Engineer: The target is a STAS-like domain-containing protein from Alphaproteobacteria.

Target sequence: MNTVVFSIAKDFSPHPGPRYAKQGANSGESLRQHLMKILRDHPTKLLIDLDGTKGIGSSFLDEAFGGLVRSEHMSKNDLLNCFEFRSTLDPSYIVEIIDSINRAEPAATH

Starting nanobody, numbered sequentially: QVQLVETGGGLVQPGGSLRLSCTASGFTFEGYMMTWYRQAPGKQRELVAVIRSSGGPANYTDSVRGRFTISRDNTKNMVYLQMNSLKPEDTAVYYCNVIFGDSWGQGTQVTVSS

Co-folded model of the target and the binder:
């Protein structure tokens, strides 16, 4: 399996922003949309590296990763196959991502 | 069905060492990140360590960094936690899981006491 590193700090922004794009730059929504484009264009496993930012808010993480379930309708099995995570400087980000994914419910499609 | 069996806990003096083992089944073990959590009496379950599917560099909570080492053997569907320089604060029930897992094993008790 080919795994590609995606560094939030280097490949997106060292300054992750708010939850939604309408609230400002470098939003969790924008990251989510960017990741989905990568996966659509190149089916691969992404290692998301959370080290190196100036700080990441809980609402950003919830929208970027919880939003994979809510808005992109990915199952937990899809997430296991598409993503791995690394956060050695602040491991609490991994806890927040796990919590966000586990509490997320798919949005209604009808 | 995901099944997780933790072993290797026990009573140890401060400064001692233990090695925990986790046998995992019911999923494609070699493809997924694995975690260790612990839960002390009266506290919430907290992340201890995370290891990538391939092994590689791991993540640790600050309180255990440098003392604990997570590892895995994908040929045996096993994940391990080597715990060195144990402290009374490490007393807890330890659980392994797949990173997004919501089903838990019985855990294994670690007690660090003189």

Analyst: All structures and binding effects here are computed predictions, not laboratory measurements.

Engineer: Take binder serine 53 to glutamine with phenylalanine 100 to threonine. In CDR2, Ser53 hydrogen-bonds to target Glu84; in CDR3, Phe100 nestles among target Leu79, Leu80, Phe85, Ile98 and Ile101. Would you expect this to destabilise the complex?

Analyst: Yes, severe destabilisation is predicted. The mutant finds no reliable placement. Losing the ring may matter, but the two mutations can't be separated.

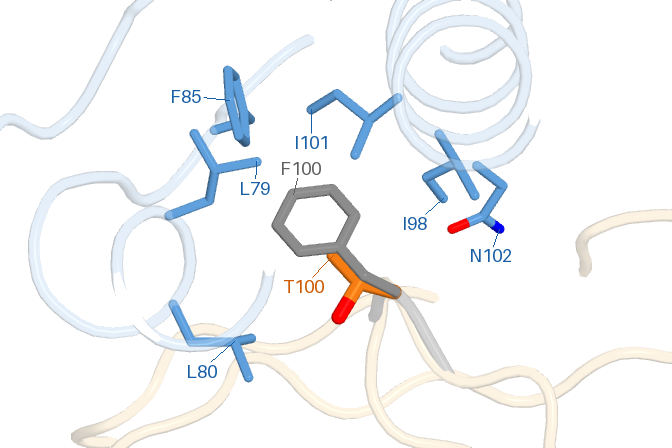
Phenylalanine 100 to threonine, overlaid on the parent's pose near target Leu79, Leu80, Phe85, Ile98 and Ile101, with the old side chain gray, the new orange and target residues blue. In every panel, a dashed line is a polar contact in that particular model; only those that persist from model to model count as bonds in the text.

Engineer: Does changing that same ring alone, phenylalanine 100 to serine, help or harm binding?

Analyst: It harms predicted binding greatly, again leaving the pose uncertain. Small, polar serine probably can't fill that hydrophobic pocket.

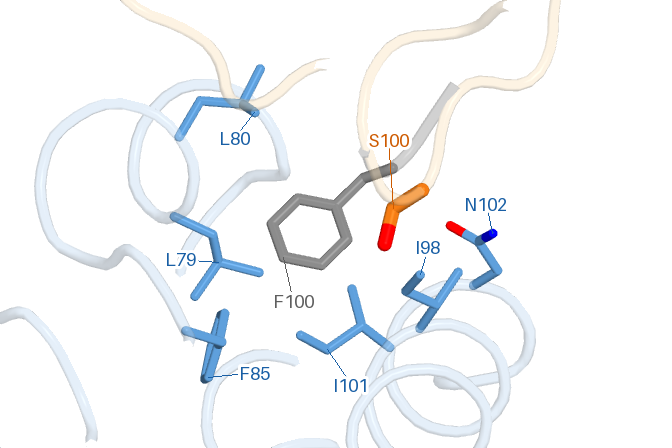
Phenylalanine 100 to serine, overlaid on the parent's pose near target Leu80, Phe85 and Ile98.

Engineer: In CDR1, Gly31's backbone hydrogen-bonds to target Lys45. Does glycine 31 to proline loosen the hold?

Analyst: No, the modelled hold becomes much firmer, making this the parent. The bond remains, and binder Arg52 gains packing with target Glu84. Proline restricts the backbone, perhaps holding the loop in a suitable shape.

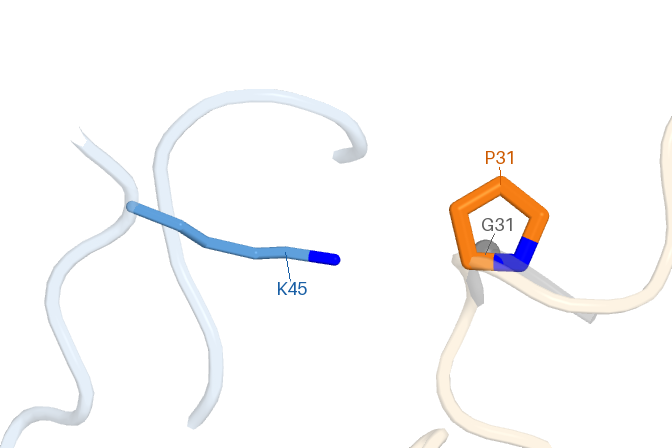
Glycine 31 to proline beside target Lys45.

Engineer: Next, methionine 33 to glutamine with arginine 52 to threonine. Met33 rests against target Glu84 and Phe85. Arg52 touches target Leu47 and salt-bridges Glu84, but lies near positive Arg86. Weaker or stronger?

Analyst: Stronger, the prediction says, so both carry forward. Gln33 keeps the packing and adds a hydrogen bond to Phe85's backbone. Thr52 only grazes the target, and binder Tyr32 loses its bond to target Asn77. The new bond, relief from charge repulsion, or both may outweigh the lost salt bridge.

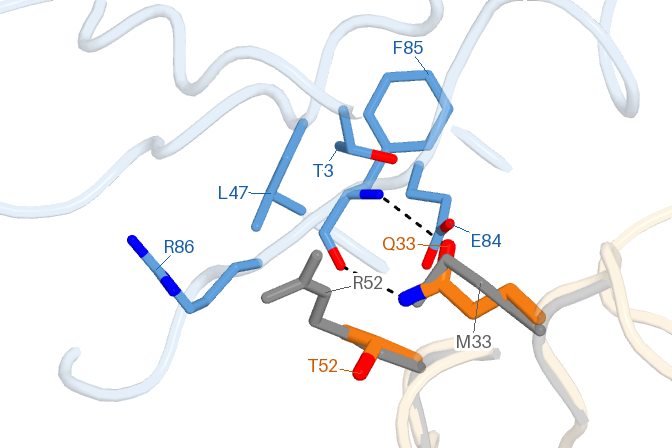
Methionine 33 to glutamine and arginine 52 to threonine near target Leu47, Glu84, Phe85 and Arg86.

Engineer: Would valine 50 to tyrosine with serine 53 to tyrosine destabilise the complex? Val50 just brushes target Ile94, while Ser53 bonds to target Glu84 through backbone and side chain.

Analyst: Yes, it is likely destabilised. Tyr50 reaches target Arg86, Ile94 and Ser87's backbone, but Tyr53 keeps only the backbone bond. Binder Asn59 loses its bonds to target Ser87 and Thr88, and binder Tyr32 one to target Asn81. The added bulk seems to disrupt useful hydrogen bonds.

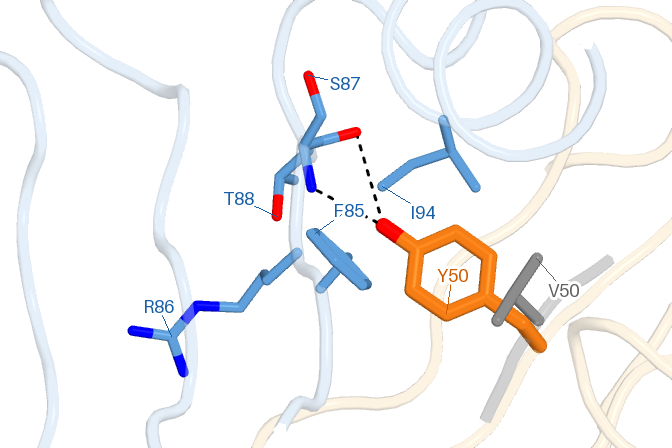
Valine 50 to tyrosine near target Arg86, Ser87 and Ile94.

Engineer: Ser54 in CDR2 has no lasting target contact. Does serine 54 to aspartate help or harm?

Analyst: Neither, really, in the prediction, so the parent stays. Aspartate finds no steady partner either.

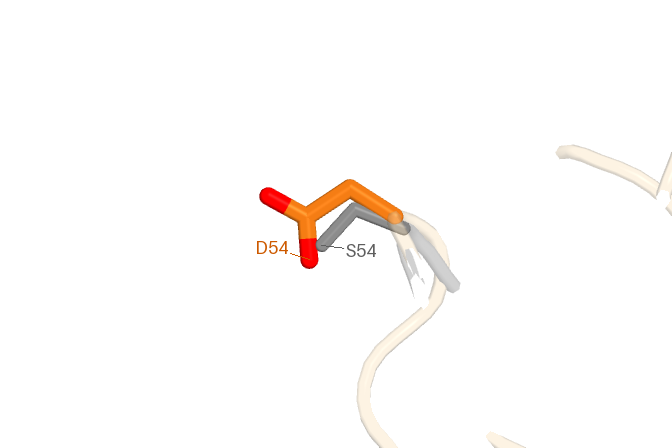
Serine 54 to aspartate, with no target residue close enough to draw.

Engineer: Does valine 50 to isoleucine with phenylalanine 100 to tryptophan reduce the hold? Val50 skims target Ile94; Phe100 fills its pocket and has a backbone bond to target Lys76.

Analyst: Yes, the predicted hold drops sharply. Ile50 meets Ile94 more fully. Trp100 keeps most pocket contacts and reaches target Ile97, but loses target Leu79 and the Lys76 bond. The larger ring may fit poorly.

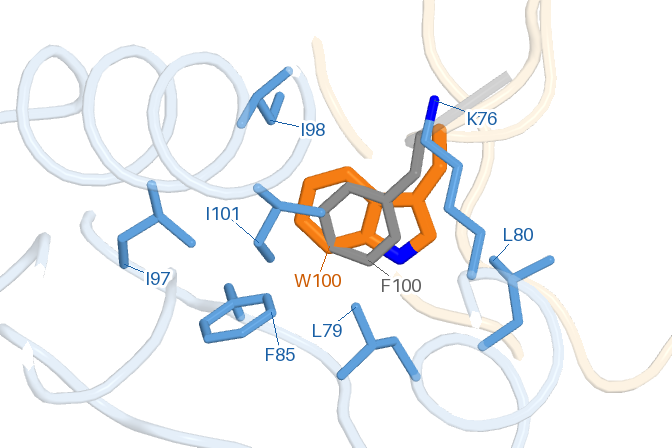
Phenylalanine 100 to tryptophan among target Lys76, Leu79, Leu80, Phe85, Ile97 and Ile98.

Engineer: Now pair phenylalanine 100 to tryptophan with valine 98 to alanine. Binder Val98 leans on target Leu80. Weaker or stronger?

Analyst: Much weaker, most likely. Ala98 loses contact, Trp100 again misses Leu79 and the Lys76 bond, and binder Tyr32 lets go of target Asn81. Tryptophan is the common suspect, though never isolated.

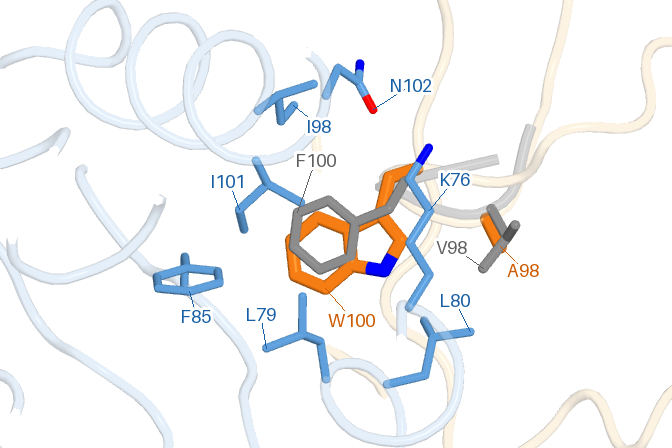
Phenylalanine 100 to tryptophan and valine 98 to alanine near target Leu79, Leu80 and Phe85.

Engineer: Would asparagine 59 to tyrosine with phenylalanine 100 to lysine destabilise things? Asn59 in CDR2 bonds to the target's loop backbone at Ser87 and Thr88; Phe100 occupies the pocket.

Analyst: Yes, greatly, by prediction. Tyr59 trades those bonds for contact with target Pro91 and Ile94. Lys100 touches target Lys76, Leu80 and Asn102 but abandons most of the pocket, which probably disfavors charge. Binder Asp102 also loses its salt bridge to Lys76.

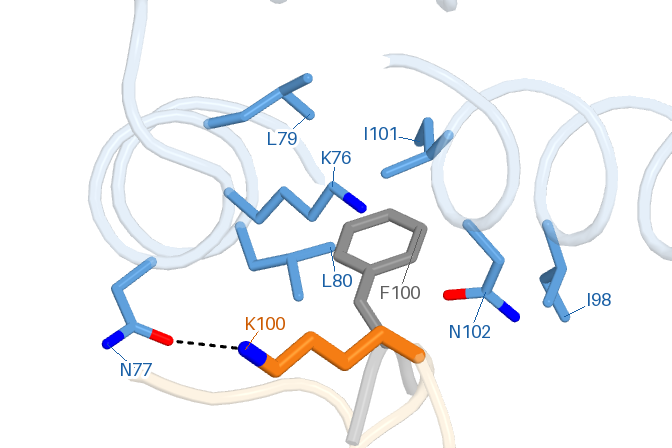
Phenylalanine 100 to lysine near target Lys76, Leu80 and Asn102.

Engineer: Binder Ile99 sits against target Ile98. Does isoleucine 99 to valine help or harm?

Analyst: It harms predicted binding. Val99 still touches Ile98, so the contacts don't explain it; the shorter side chain may cover less hydrophobic surface.

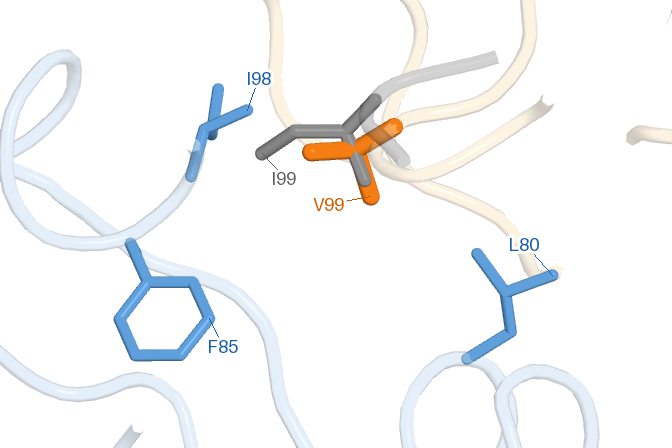
Isoleucine 99 to valine beside target Ile98.

Engineer: Does threonine 52 to asparagine with phenylalanine 100 to tyrosine loosen the hold? Thr52 grazes target Leu47 and Glu84, and Phe100's pocket includes target Phe85.

Analyst: Yes, the computed hold is reduced. Asn52 stays peripheral, while Tyr100 keeps most pocket contacts but loses Phe85. Its hydroxyl may suit these oily surroundings poorly.

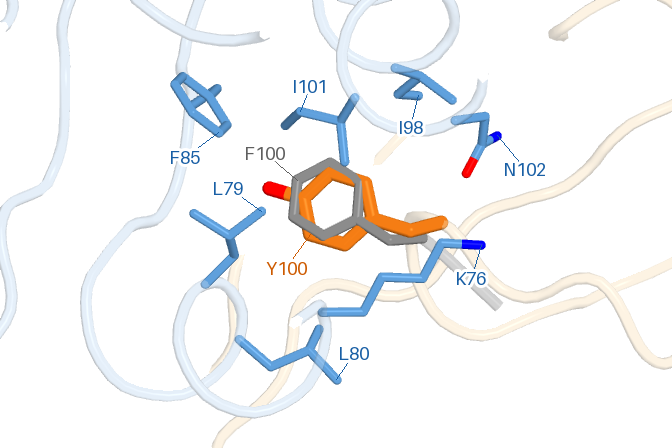
Phenylalanine 100 to tyrosine among target Leu79, Leu80, Phe85 and Ile98.

Engineer: Consider serine 53 to asparagine with isoleucine 99 to alanine, whose target partners are Glu84 and Ile98 respectively. Weaker or stronger?

Analyst: Far weaker is the prediction. Asn53 loses the side-chain bond to Glu84, and Ala99 hardly reaches Ile98. Binder Tyr32 also switches from target Asn81 to Asn77. Either mutation could contribute.

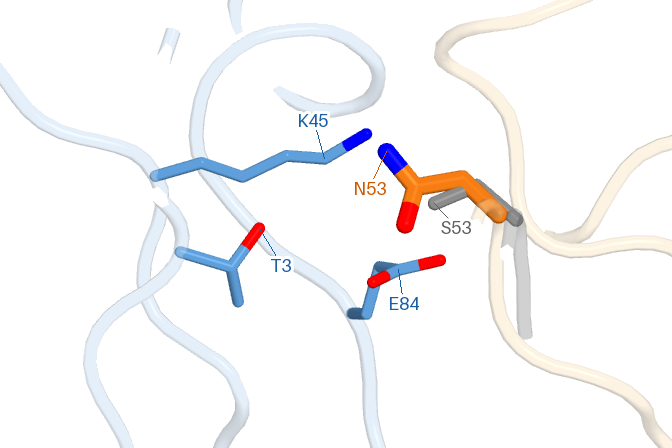
Serine 53 to asparagine near target Lys45 and Glu84.

Engineer: In CDR2, Pro57 lightly touches target Arg86, and Ala58 target Thr88. Would proline 57 to aspartate with alanine 58 to lysine destabilise the complex?

Analyst: No, it is likely stabilised, and this becomes the parent. Asp57 lies against Arg86 and forms a salt bridge, while Lys58 still only brushes Thr88. Charge pairing is the plausible reason, although neither mutation appears alone.

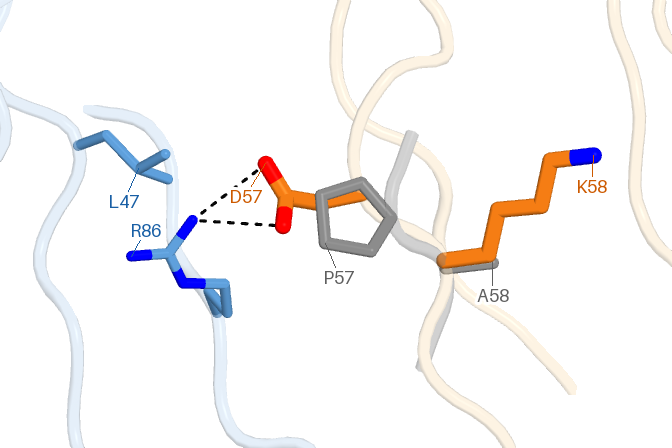
Proline 57 to aspartate and alanine 58 to lysine near target Leu47 and Arg86.

Engineer: Does threonine 52 to tryptophan with serine 53 to lysine help or harm? Thr52 skirts target Leu47, Glu84 and Phe85; Ser53 bonds to Glu84.

Analyst: It does heavy predicted harm, with no trustworthy pose. The larger side chains may crowd this target strand, despite lysine's charge complementing Glu84.

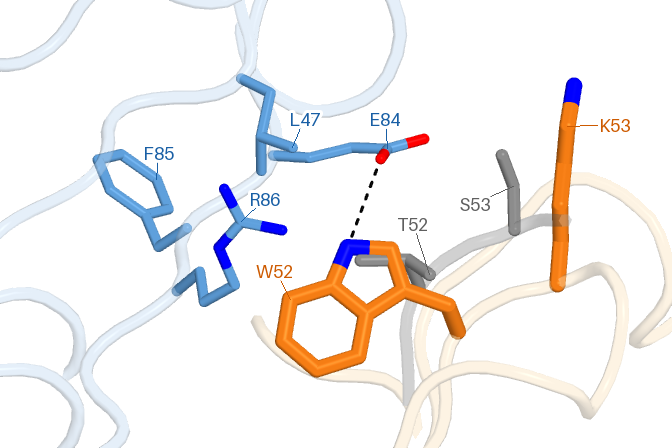
Threonine 52 to tryptophan and serine 53 to lysine, overlaid near target Leu47, Glu84, Phe85 and Arg86.

Engineer: At those same positions beside Glu84, does threonine 52 to arginine with serine 53 to leucine reduce the hold?

Analyst: Yes, the modelled hold is much reduced. Arg52 regains the Glu84 salt bridge but again approaches target Arg86. Leu53 touches target Lys45 and Glu84 yet can't make serine's side-chain bond, and binder Tyr32 loses its bond to target Asn81. The salt bridge apparently can't compensate.

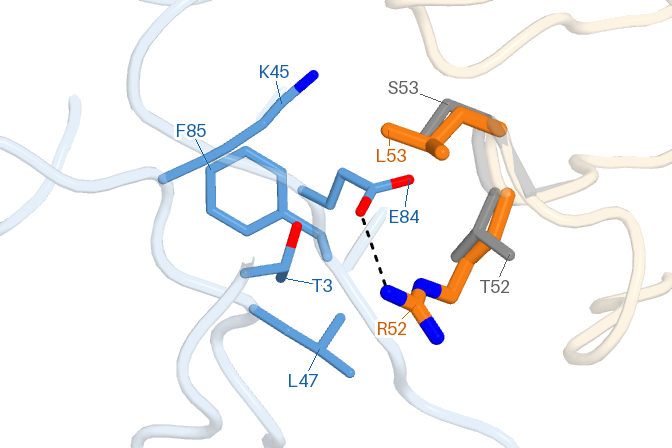
Threonine 52 to arginine and serine 53 to leucine near target Lys45, Leu47 and Glu84.

Engineer: What about glutamine 33 to methionine with phenylalanine 100 to leucine? Gln33 bonds to target Phe85's backbone, and Phe100 touches that same residue. Weaker or stronger?

Analyst: Weaker, as predicted. Met33 keeps the packing without the bond. Leu100 retains target Leu80, Ile98 and Ile101 but misses Leu79 and Phe85, suggesting hydrophobicity needs the right shape too.

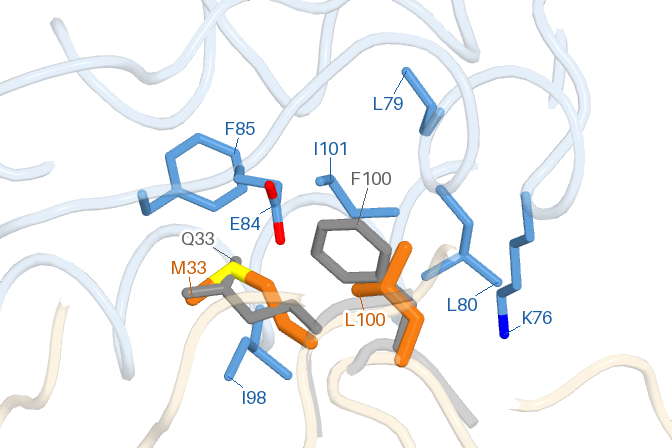
Phenylalanine 100 to leucine and glutamine 33 to methionine near target Leu79, Glu84 and Phe85.

Engineer: Would phenylalanine 100 to asparagine, alone in that hydrophobic pocket, destabilise the complex?

Analyst: Yes, a large loss of stability is expected. Asn100 touches only target Leu80, where binder Ile99 also takes over from Val98. As with serine, a small polar group probably leaves the pocket unfilled.

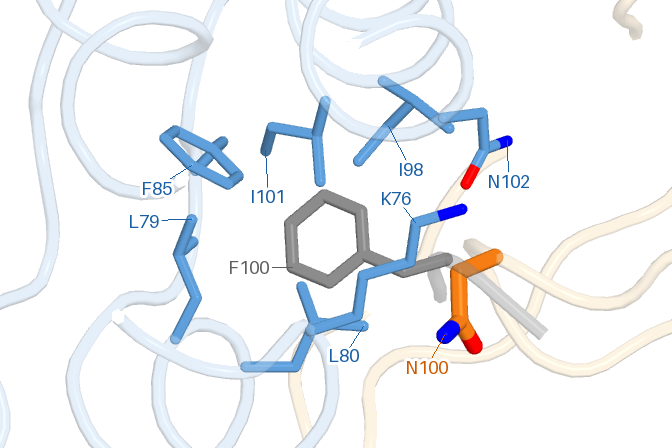
Phenylalanine 100 to asparagine near target Leu79, Leu80, Phe85, Ile98 and Ile101.

Engineer: Does tyrosine 32 to glutamine with asparagine 59 to phenylalanine help or harm? Tyr32 touches target Leu80 and bonds to Asn81; Asn59 bonds to target Ser87 and Thr88 and touches Ile94.

Analyst: It harms computed binding. Gln32 keeps Leu80, and Phe59 spreads across the loop and onto target Pro91, but both positions lose their hydrogen bonds. Extra packing seemingly doesn't replace them.

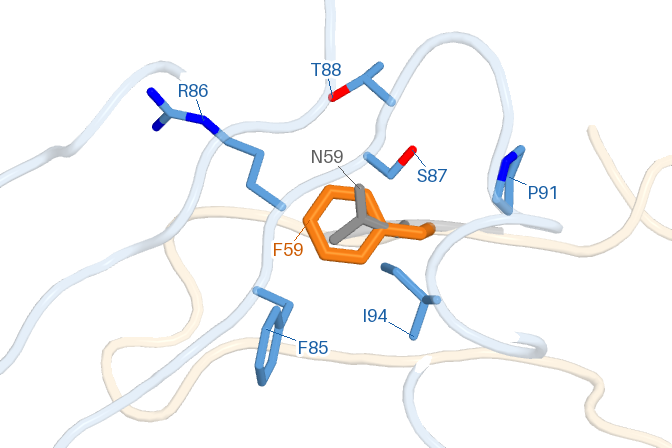
Asparagine 59 to phenylalanine near target Arg86, Ser87, Thr88, Pro91 and Ile94.

Engineer: Does aspartate 57 to isoleucine with phenylalanine 100 to proline loosen the hold? Asp57 pairs with target Arg86, and Phe100 fills the pocket.

Analyst: Yes, the predicted hold is far looser, with no dependable pose. Both the charge partner and the aromatic ring are gone, and either could matter.

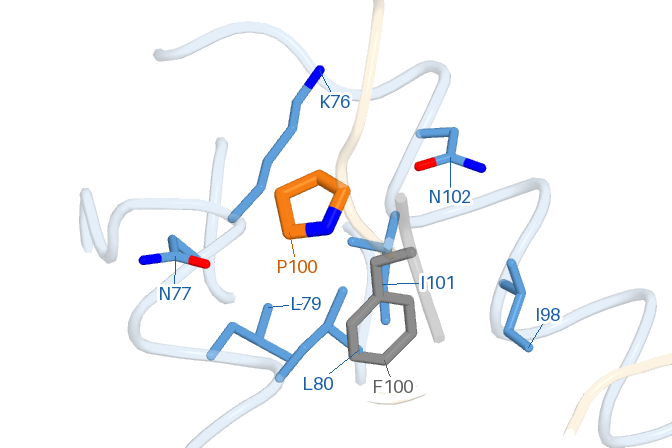
Phenylalanine 100 to proline, overlaid on the parent's pose near target Leu79, Leu80, Ile98 and Ile101.

Engineer: Which design is best overall?

Analyst: The one carrying Pro31, Gln33, Thr52, Asp57 and Lys58, with a confidently modelled interface and far better predicted binding than the start.

Its sequence: QVQLVETGGGLVQPGGSLRLSCTASGFTFEPYQMTWYRQAPGKQRELVAVITSSGGDKNYTDSVRGRFTISRDNTKNMVYLQMNSLKPEDTAVYYCNVIFGDSWGQGTQVTVSS

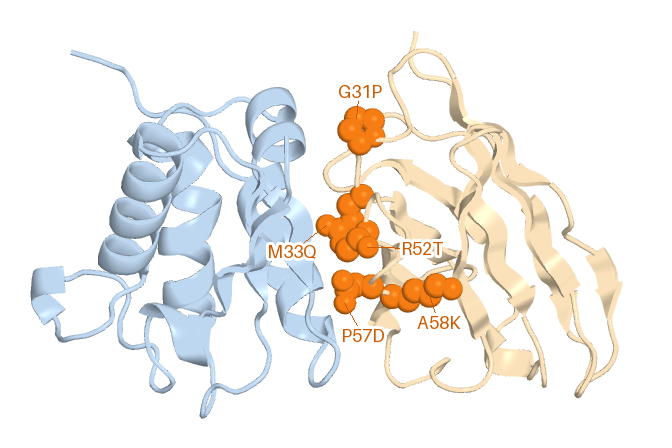
The final complex, target pale blue and binder pale orange, with side chains that differ from the start as orange spheres.

Engineer: What does this target want from a binder?

Analyst: The predictions favor phenylalanine at binder position 100, filling the pocket between the target's helices and strand residue Phe85. Beside it, they favor hydrophobic Val98 and Ile99 against target Leu80 and Ile98, with binder Asp102 paired to target Lys76.

Along the target's strand and loop, they favor precise polar partners: Gln33 for Phe85's backbone, Ser53 for Glu84, Asp57 for Arg86, and Asn59 for the Ser87 and Thr88 backbone. In CDR1, they favor rigid Pro31 and Tyr32, which bonds to target Asn81. Binder position 52 seems best small and neutral, though much of this evidence comes from paired mutations.

They argue against replacing Phe100, shortening Ile99, crowding binder positions 52 and 53, placing positive charge near target Arg86, or trading hydrogen bonds for bulk.